Shaping a minibinder for a Bacillales peptidase A2 domain-containing protein

An aspartate set in the loop motif typical of aspartic peptidases is the landmark of this site. It belongs to a peptidase A2 domain-containing protein from Bacillales, possibly shown here as just one domain, and the binder facing it is a 63-residue miniprotein. Every effect below comes from comparing how well the interfaces of predicted structures rate, so structures and outcomes alike are computed, not measured.

Target sequence: MNVVDKMEKFDFATLEMNDEQKDFVSALKLITEGEECLAVEILKDLYCDSHDHSLRSGCAKILFELFFTKSEWKQLELLGLLDDQNIDQSNRLIARACSKSEQTLFSFLNDEICIPMTLSISGSPTIEVMINGSKKSFWLDTGAGMTVISNALVSDCNINIAKEEEIEAGNSTNQNFSADLAIIDSIVIQGLTIVNQPTLVLANDLLMIQNPKTEEIMKVDGIIGWDIIQHVFLEIDYGRKQVIIQKPQQKDNVGNNLFFCGYPILKVKGQNQVPLYFGLDTGANKTHFGQPLLSKIDDLKIVKIMILSGGFGDVKERELDSIERLIVYLNENQSISLHNVREMLTDLATFFKLDGVFGSDIAKNGRLVIDYTNRKFELVFN

Starting binder: MRIFTPIVVIELLEGSDIERMKEIKEEILEYAKKNGLSIEVAFYKVREEKKKEGLSFKIFLEK

A model of the two together, with the target as the first chain:
Amino acid sequence: MNVVDKMEKFDFATLEMNDEQKDFVSALKLITEGEECLAVEILKDLYCDSHDHSLRSGCAKILFELFFTKSEWKQLELLGLLDDQNIDQSNRLIARACSKSEQTLFSFLNDEICIPMTLSISGSPTIEVMINGSKKSFWLDTGAGMTVISNALVSDCNINIAKEEEIEAGNSTNQNFSADLAIIDSIVIQGLTIVNQPTLVLANDLLMIQNPKTEEIMKVDGIIGWDIIQHVFLEIDYGRKQVIIQKPQQKDNVGNNLFFCGYPILKVKGQNQVPLYFGLDTGANKTHFGQPLLSKIDDLKIVKIMILSGGFGDVKERELDSIERLIVYLNENQSISLHNVREMLTDLATFFKLDGVFGSDIAKNGRLVIDYTNRKFELVFN
Amino acid sequence: MRIFTPIVVIELLEGSDIERMKEIKEEILEYAKKNGLSIEVAFYKVREEKKKEGLSFKIFLEK
């Protein structure tokens, strides 16, 4: 029995486990409860002391995901994780370059920031920010592990690039693209200032798409990812077409349905109170399911569909599963009902194997609220 | 690391098999190349031609 494989599937049963395996399960359970600081102490001890190579590899992957998202680059270096071959080379290269930089700092001049939001032609929330004094257009994307900018933004804003060979980023059709690394001196969103922000730099055509019918070009200058979003209170109001950003405040006992391990993850329920784990991707307009879901819920009506998927000079044919109707419960009083939920095109390269990824279709014309400081997610309808 | 940029997804609604899908794929690629078009626009143009032949399918822009 491989405890790492069980934990990738959220299988917390400890029958026939030794003490180190039970500690690993306890640490991952703490992560799902939003107690990652406690989990990290257990995982560090296991990583440093265990003779079980599979367990050490699991600890390495999780520790890396937890420290990387928080920009705690020095911790990765101190633990030797930047040299651990179980960790993706591109991510190690990024972390090593960033470990030489000053810390990212957040400053709020206003209690609340309210800004206009538009939707891209693919449904991504888009806001205006100031980059080194220039107005730029950015998607808000909880599904992006790191904030990114275009090469054009680099030129316009005189940003210094750290050329790092072999850094790659991938998309949902499993295409890989080279990337550079940059540190942005100043990002300003009205009364919020972010300094020393690490970003990936992508080719311009990766941040644009032509409308198939009108042929009009839509492009953005960058993508604000989870590396920033986790540090603010965020509300996306799809009905009023606005975004509210507030300085986060610690609150007592507000519940915890949101955690992070390589991706922001929501704890929801299926039929018969079956626990389900869905990623949150505000950049996606549609919800898709992951293969683990099929073994957790009975009575799903599944059909095969044929698709062509394309972009960036390539087209691929695929045969996929589609769920005719999917109902999940955010809490006792709220359900999310979705139709024609397609299988994900590619796996997320995260430790946990998710039951799916929610897109903005769950919010309709309501408000999507993310308060990571309190591990809380809400959908509010009127 | 994954960064999910926009893609074009075309879903065939009825009766297609993998071989027909491969034929349509090649038509889209050739149409784009011949006319100097993006894949996104070529998808739409080929879809409109196939619609005249009685094929029904949807085009999505996804992220």
């Amino acid at each position: 029995m491989n405890v790492v494989d069980k934990m990738e599937k959220f299988d917390f049963a400890t029958l026939e486990m030794n003490d180190e395996q039970k500690d690993f399960v306890s640490a991952l359970k703490l992560i799902t409860e939003g107690e990652e600081c406690l989990a990290v102490e257990i995982l560090k001890d296991l990583y440093c002391d265990s003779h079980d190579h599979s367990l050490r590899s699991g600890c390495a992957k999780i520790l890396f995901e937890l420290f990387f998202t928080k920009s705690e680059w020095k911790q990765l270096e101190l633990l030797g994780l930047l040299d651990d071959q179980n960790i993706d080379q591109s991510n190690r290269l990024i972390a090593r370059a960033c470990s030489k930089s000053e810390q990212t700092l957040f400053s709020f001049l206003n209690d609340e920031i309210c800004i206009p939001m538009t939707l891209s032609i693919s449904g991504s929330p888009t806001i205006e920010v100031m980059i080194n004094g220039s107005k730029k257009s950015f998607w808000l994307d909880t599904g992006a592990g790191m904030t990114v900018i275009s090469n054009a933004l680099v030129s316009d804003c005189n940003i210094n690039i750290a050329k790092e060979e072999e850094i790659e980023a991938g998309n949902s059709t499993n295409q890989n693209f080279s990337a550079d690394l940059a540190i942005i001196d100043s990002i300003v969103i009205q009364g919020l200032t972010i300094v020393n922000q690490p970003t990936l730099v992508l080719a311009n055509d990766l941040l644009m798409i032509q409308n198939p019918k009108t042929e009009e070009i839509m492009k953005v200058d960058g993508i604000i990812g989870w590396d920033i979003i986790q540090h603010v209170f965020l509300e996306i109001d799809y009905g009023r077409k606005q975004v509210i950003i507030q300085k986060p405040q610690q609150k007592d006992n507000v519940g915890n349905n949101l955690f992070f391990c390589g991706y922001p993850i929501l704890k929801v329920k299926g039929q018969n109170q079956v626990p389900l784990y869905f990623g949150l991707d505000t950049g996606a307009n549609k919800t898709h399911f992951g293969q683990p879901l099929l073994s957790k819920i009975d009575d799903l009506k599944i059909v095969k569909i044929m698709i062509l998927s394309g972009g960036f000079g390539d087209v691929k044919e695929r045969e996929l599963d589609s769920i005719e109707r999917l109902i999940v419960y955010l809490n006792e009083n709220q359900s999310i009902s979705l139709h024609n939920v397609r299988e994900m095109l590619t796996d997320l390269a995260t430790f946990f194997k998710l039951d799916g990824v929610f897109g903005s279709d769950i919010a309709k014309n309501g408000r999507l609220v993310i308060d990571y400081t309190n591990r809380k997610f809400e959908l509010v309808f009127n | 690391m994954r960064i999910f940029t926009p893609i074009v997804v075309i879903e065939l609604l009825e009766g297609s098999d993998i071989e027909r899908m491969k034929e349509i794929k090649e038509e889209i690629l050739e149409y784009a190349k011949k006319n100097g078009l993006s894949i996104e626009v070529a998808f739409y143009k080929v879809r409109e031609e196939k619609k005249k032949e009685g094929l029904s399918f949807k085009i999505f822009l996804e992220k």

Residues numbered up to 63 are the binder's, and all higher numbers are the target's. In the starting model, the landmark Asp141 forms a salt bridge with the binder's terminal Lys63. The binder's first strand makes backbone hydrogen bonds with the target strand running from Met306 to Gly310, and its helices lie against that strand and nearby Val315. Each round makes one or more swaps in the baseline, the best design so far, and is judged against it.

Round 1 changes methionine 21 to glutamine, lysine 25 to arginine and phenylalanine 60 to leucine, a combination expected to hurt binding. Met21, in the first helix, rests on Met306, Ile307 and Leu308, whereas glutamine reaches only Met306, hydrogen bonding to its backbone. Arg25 keeps the salt bridge to Glu317 and adds another to Asp314, while Leu60 loses phenylalanine's faint touch on Lys286. Lost hydrophobic packing may outweigh the new polar bonds, but no single swap can be blamed. The starting design remains the baseline.

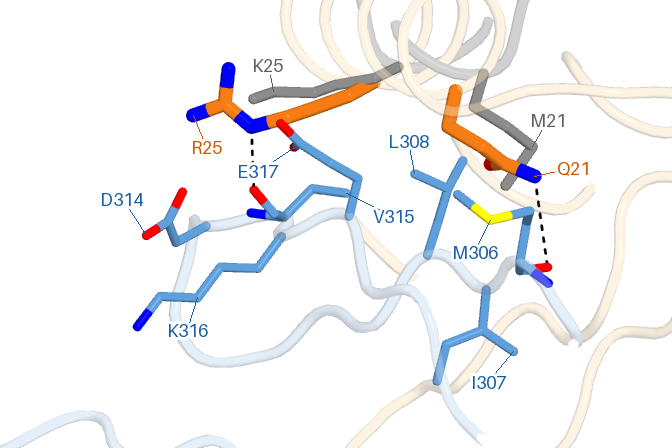
Lysine 25 to arginine and methionine 21 to glutamine near Met306, Leu308, Asp314 and Glu317, with old side chains in gray, new ones in orange and target residues in blue. The close-ups each come from a single predicted structure, whose polar contacts are dashed; the description keeps to bonds found in a majority of the models.

Round 2 turns leucine 29 to lysine, and predicted binding stays about the same. Both side chains reach from the first helix to Val315. Lysine has a long hydrocarbon stem beneath its charge, which can probably do the same job as leucine here. The baseline keeps Leu29.

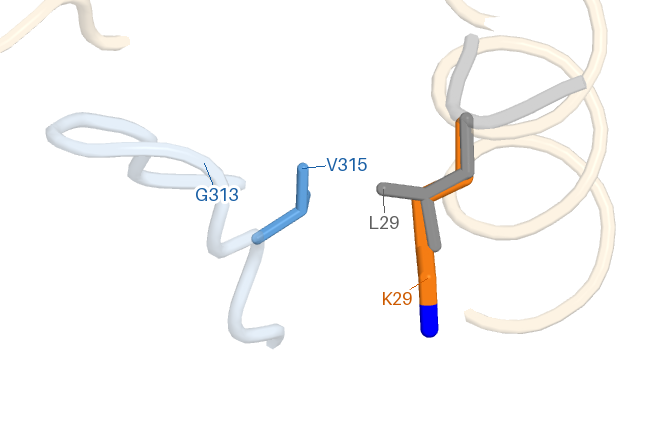
Leucine 29 to lysine, with the target's Gly313 and Val315.

In round 3, methionine 21 to glutamate is strongly disfavored by the calculation. The variant settles into no reliable pose, so its contacts cannot be read. Methionine covers a largely nonpolar patch around Met306 and Leu308, where a carboxylate would plausibly pay to shed its water and might be repelled by nearby Glu317. The glutamine result in round 1 is consistent with a preference for a nonpolar residue. Met21 stays.

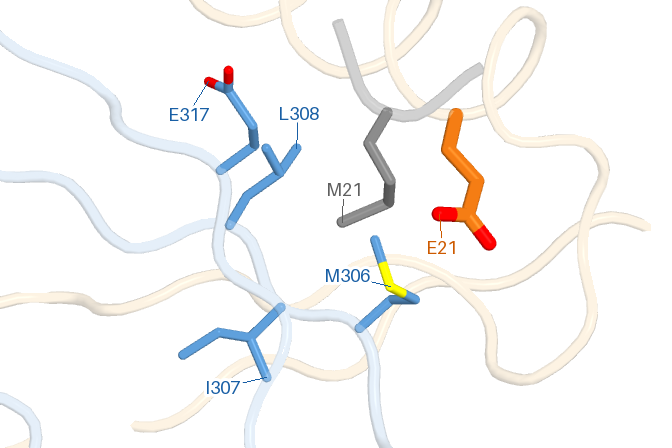
Methionine 21 to glutamate, laid onto the earlier design's pose, near Met306, Ile307, Leu308 and Glu317.

Round 4 takes phenylalanine 60 to tyrosine, which is predicted to boost binding. Phenylalanine, on the binder's second strand, only grazes Lys286, but tyrosine settles against it. An aromatic ring suits the stem of a lysine, and the hydroxyl may make the ring more comfortable near its charged tip, although no hydrogen bond appears. Tyr60 enters the baseline.

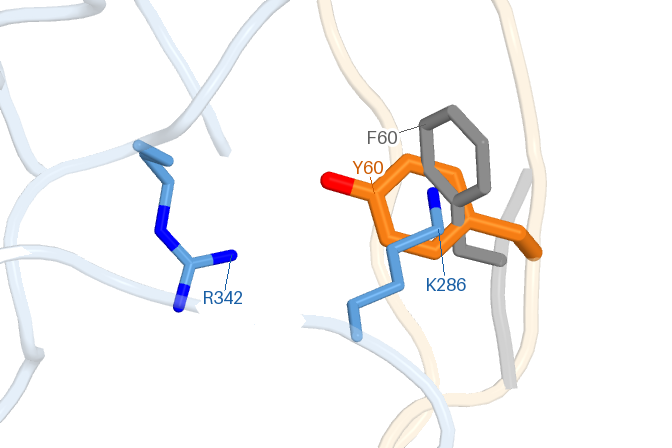
Phenylalanine 60 to tyrosine, beside the target's Lys286 and Arg342.

Round 5 swaps lysine 63 to arginine, with no appreciable change in predicted binding. Lysine pairs with Asp141 and leans on Trp139 and Gly283. Arginine's broad guanidinium group bridges to both Asp141 and Asp281 and hydrogen bonds to the backbone of Gly283, but the Trp139 contact goes. The gains and the loss may cancel, a reminder that extra salt bridges need not improve a design. The baseline is unchanged.

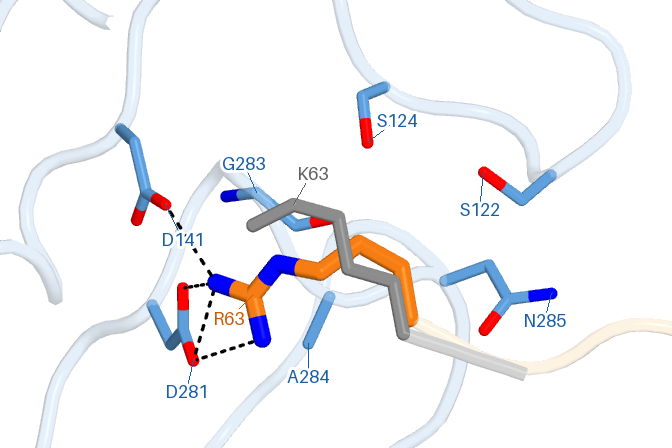
Lysine 63 to arginine, among Asp141, Asp281, Gly283 and Asn285.

Round 6 changes methionine's share of the interface by taking phenylalanine 43 to methionine, and the calculation favors it. From the second helix, phenylalanine contacts Leu308, Ser309, Gly310 and Val315, while methionine keeps only Leu308 and Gly310. Elsewhere, Val8 moves its packing from Gly310 to Pro212, Glu40 leaves Pro212, and Lys25 lies closer against Glu317. A flexible side chain may let the binder seat more comfortably than a rigid ring does, though the contacts alone do not explain the gain. Met43 is carried forward.

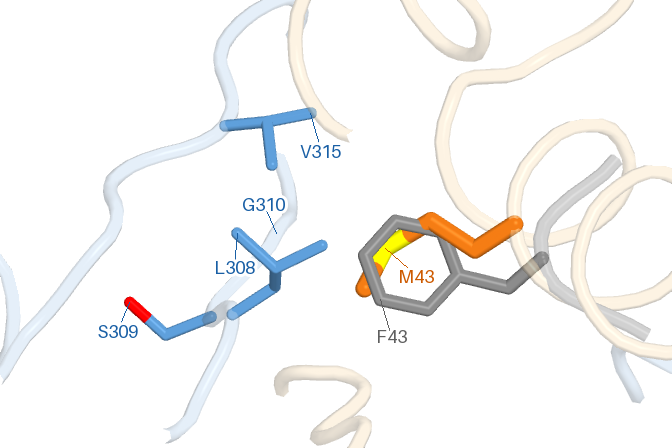
Phenylalanine 43 to methionine, against Leu308, Ser309, Gly310 and Val315.

Round 7 tries lysine 63 to histidine and comes out about level in the calculation. Histidine gives up the Asp141 salt bridge but holds on to Trp139 and Gly283, and it hydrogen bonds to Ser122, Ser124 and the Gly283 backbone. This polar pocket seems able to accept hydrogen bonds in place of an ion pair. Lys63 remains in the baseline.

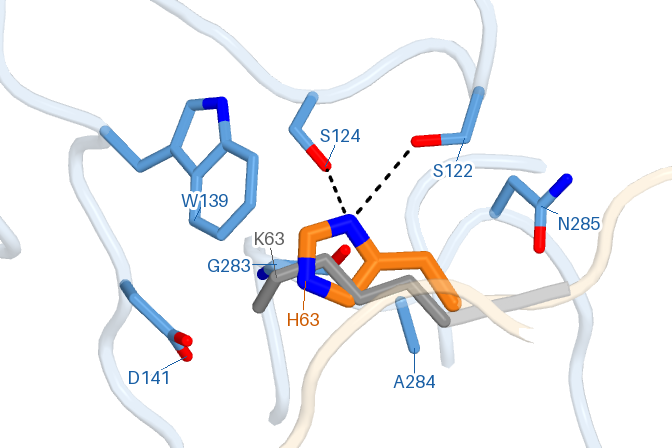
Lysine 63 to histidine, with Ser122, Ser124, Trp139, Asp141 and Gly283.

In round 8, isoleucine 28 to leucine is predicted to diminish binding. Either residue merely brushes Leu308 and Val315, so direct contacts offer little explanation. Lys25 does lose its packing against Glu317, and moving the side chain's branch point may disturb how the first helix sits. Ile28 is retained.

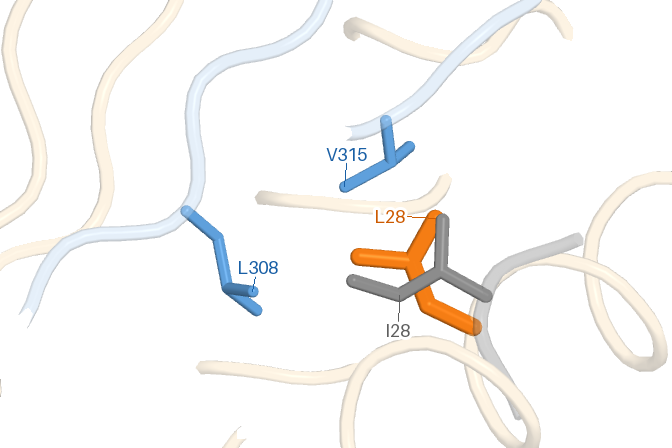
Isoleucine 28 to leucine, near Leu308 and Val315.

Round 9 combines isoleucine 3 to aspartate, phenylalanine 4 to tyrosine and isoleucine 39 to glutamine, and is expected to hurt binding badly. In the baseline, Ile3 of the opening loop fills a hydrophobic pocket lined by Val148, Phe177, Leu200 and Leu202. Aspartate keeps the backbone bond to Gly170 but turns toward Ser172. Tyr4 abandons phenylalanine's place by Thr346 and Leu348 and moves toward that pocket, meeting Val148, Leu202 and Ile223. In the second helix, Gln39 loses Gly310 and gains a hydrogen bond to the Asp314 backbone. A charge unsuited to the pocket could be driving the rearrangement, but the swaps are not tested separately. None is kept.

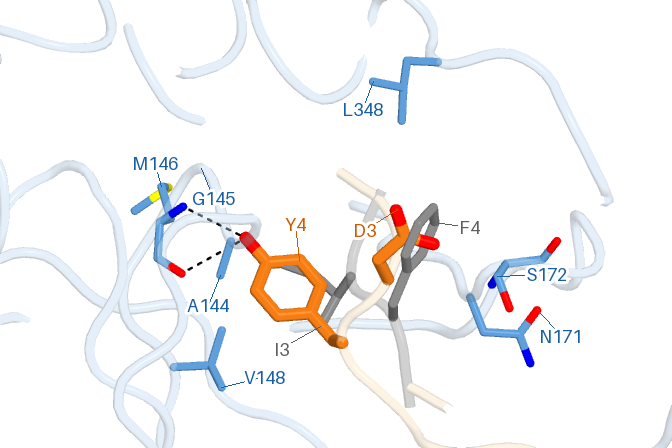
Phenylalanine 4 to tyrosine and isoleucine 3 to aspartate, near Met146, Val148, Ser172 and Leu348.

Round 10 brings together leucine 13 to alanine, glutamate 14 to lysine and lysine 63 to arginine, a set expected to help binding. Loop positions 13 and 14 have no lasting contact with the target before or after. Arg63 again trades Trp139 for a hold on Asp281 alongside Asp141, and its backbone bonds to Asn285. Because this swap alone was neutral on an earlier baseline, it cannot simply take the credit. The loop swaps might act through the binder's own shape or charge, but the contacts leave that open. All three join the baseline.

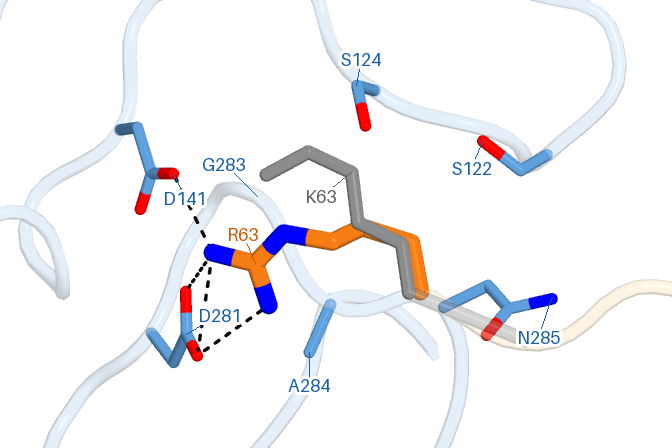
Lysine 63 to arginine, shown with Asp141, Asp281, Gly283 and Asn285.

Round 11, glutamate 11 to asparagine, is disfavored by the calculation. Glutamate extends from the first strand to lie on Ile305 and Ile307, while the shorter asparagine only skims Met306 and Ile307. No salt bridge is involved, so glutamate probably contributes through its reach and its methylene groups. The baseline keeps Glu11.

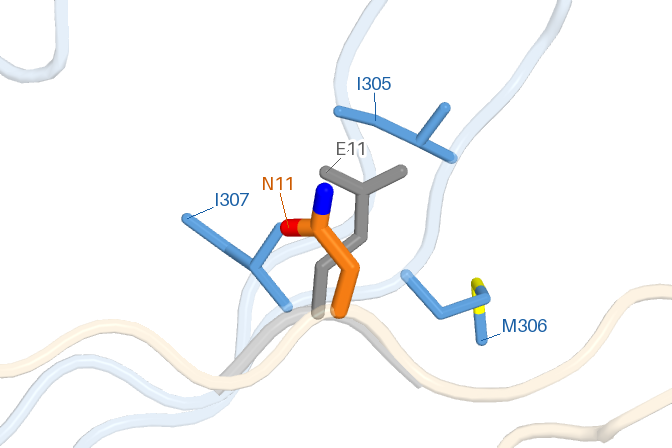
Glutamate 11 to asparagine, beside Ile305, Met306 and Ile307.

With lysine 25 to tyrosine, round 12 is predicted to diminish binding sharply. Tyrosine keeps the Val315 contact and adds Leu308, but the salt bridge to Glu317 disappears. Extra packing apparently cannot replace that charge pairing, and the ring may also fit awkwardly. Arginine preserved the bridge in round 1, but its companion swaps obscure its worth. Lys25 stays.

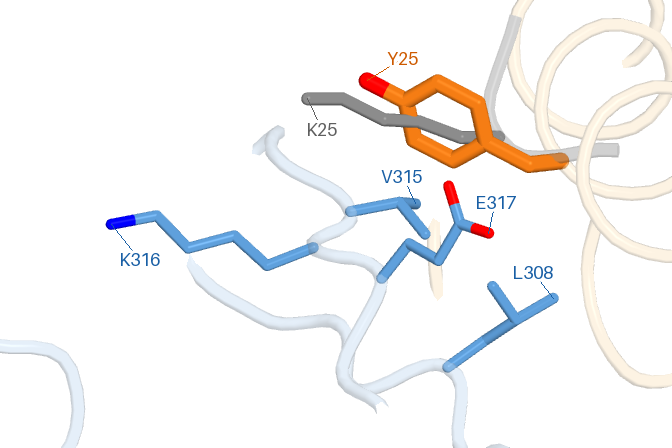
Lysine 25 to tyrosine, near Leu308, Val315 and Glu317.

Round 13 changes aspartate 17 to tyrosine, and the calculation disfavors it heavily. Aspartate has only a glancing contact with Met306 and tyrosine has no persistent one, which hardly accounts for so large a drop. Asp17 sits just before the first helix, where aspartate often caps the exposed backbone, so the cost may lie in the binder's own fold. The swap is dropped.

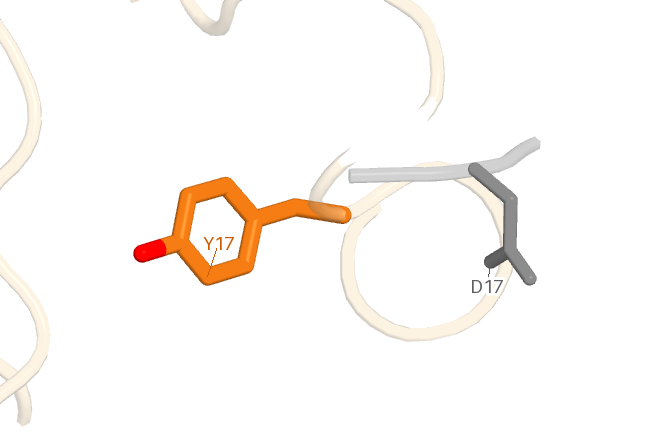
Aspartate 17 to tyrosine, with the old binder laid onto the new pose and no target residue close enough to draw.

Round 14 makes the swaps isoleucine 10 to tyrosine, leucine 61 to valine and arginine 63 to tyrosine, which together are expected to hurt binding greatly. Tyr10 preserves the backbone bond to Leu308 and adds packing there. The shorter Val61 keeps Ile121 and Pro212 but loses Ser122. Tyr63 lies against Ser122, Trp139 and Met218, giving up the aspartates and the bonds to Asn285. Since histidine was tolerated without a salt bridge, lost charge alone is an incomplete explanation. Leaving the pocket without polar partners may matter, as may either of the other swaps. The baseline holds.

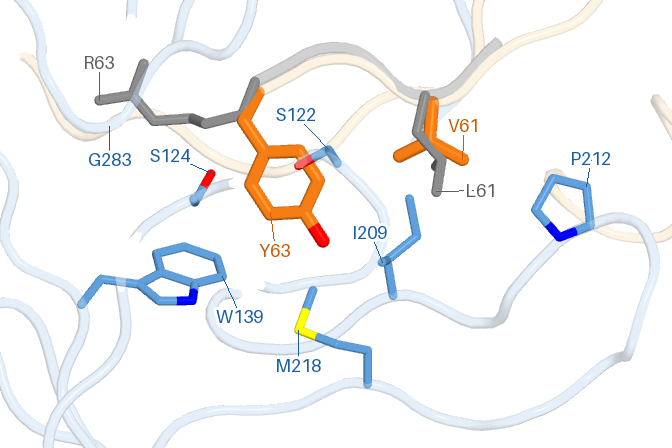
Arginine 63 to tyrosine and leucine 61 to valine, with Ser122, Trp139, Pro212, Met218 and Gly283.

The best design overall is the one from round 10, which differs from the start by Ala13, Lys14, Met43, Tyr60 and Arg63. Its modelled interface is confident, and it is predicted to bind far better than the starting design.

Final binder: MRIFTPIVVIELAKGSDIERMKEIKEEILEYAKKNGLSIEVAMYKVREEKKKEGLSFKIYLER

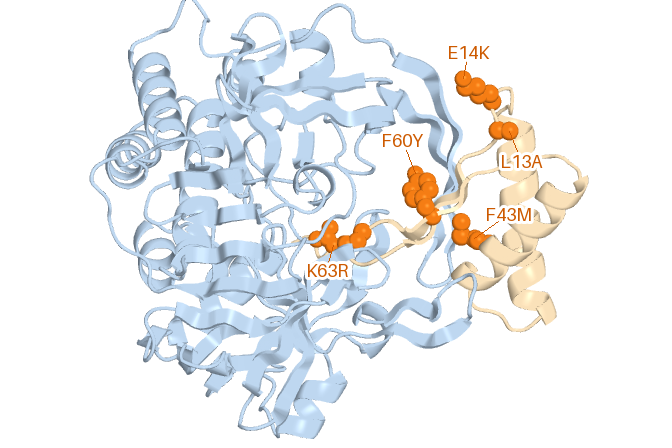
The whole final complex, with the target in pale blue, the binder in pale orange and the side chains that differ from the start as orange spheres.

The predictions favor a binder that pairs its backbone with the target's Met306 to Gly310 strand and covers that strand with nonpolar side chains: methionine at 21, and methionine in preference to phenylalanine at 43. They favor a long side chain at 11 to reach Ile305 and Ile307, and lysine at 25 opposite Glu317. Position 29 accepts leucine or lysine against Val315. Tyrosine is preferred to phenylalanine at 60, although its Lys286 contact is not a steady feature of the final model.

At the binder's ends, the best model has hydrophobic Ile3 in the Val148 pocket, Phe4 by Leu348 and Leu61 against Ile121 and Pro212, though these positions were changed only in combination. Position 63 appears to want a polar partner for the Asp141 pocket, with lysine, arginine and histidine all acceptable. The calculations argue against an acid at 21, asparagine at 11 and tyrosine at 25. They also favor keeping Asp17 and Ile28, which matter to the prediction despite scarcely meeting the target.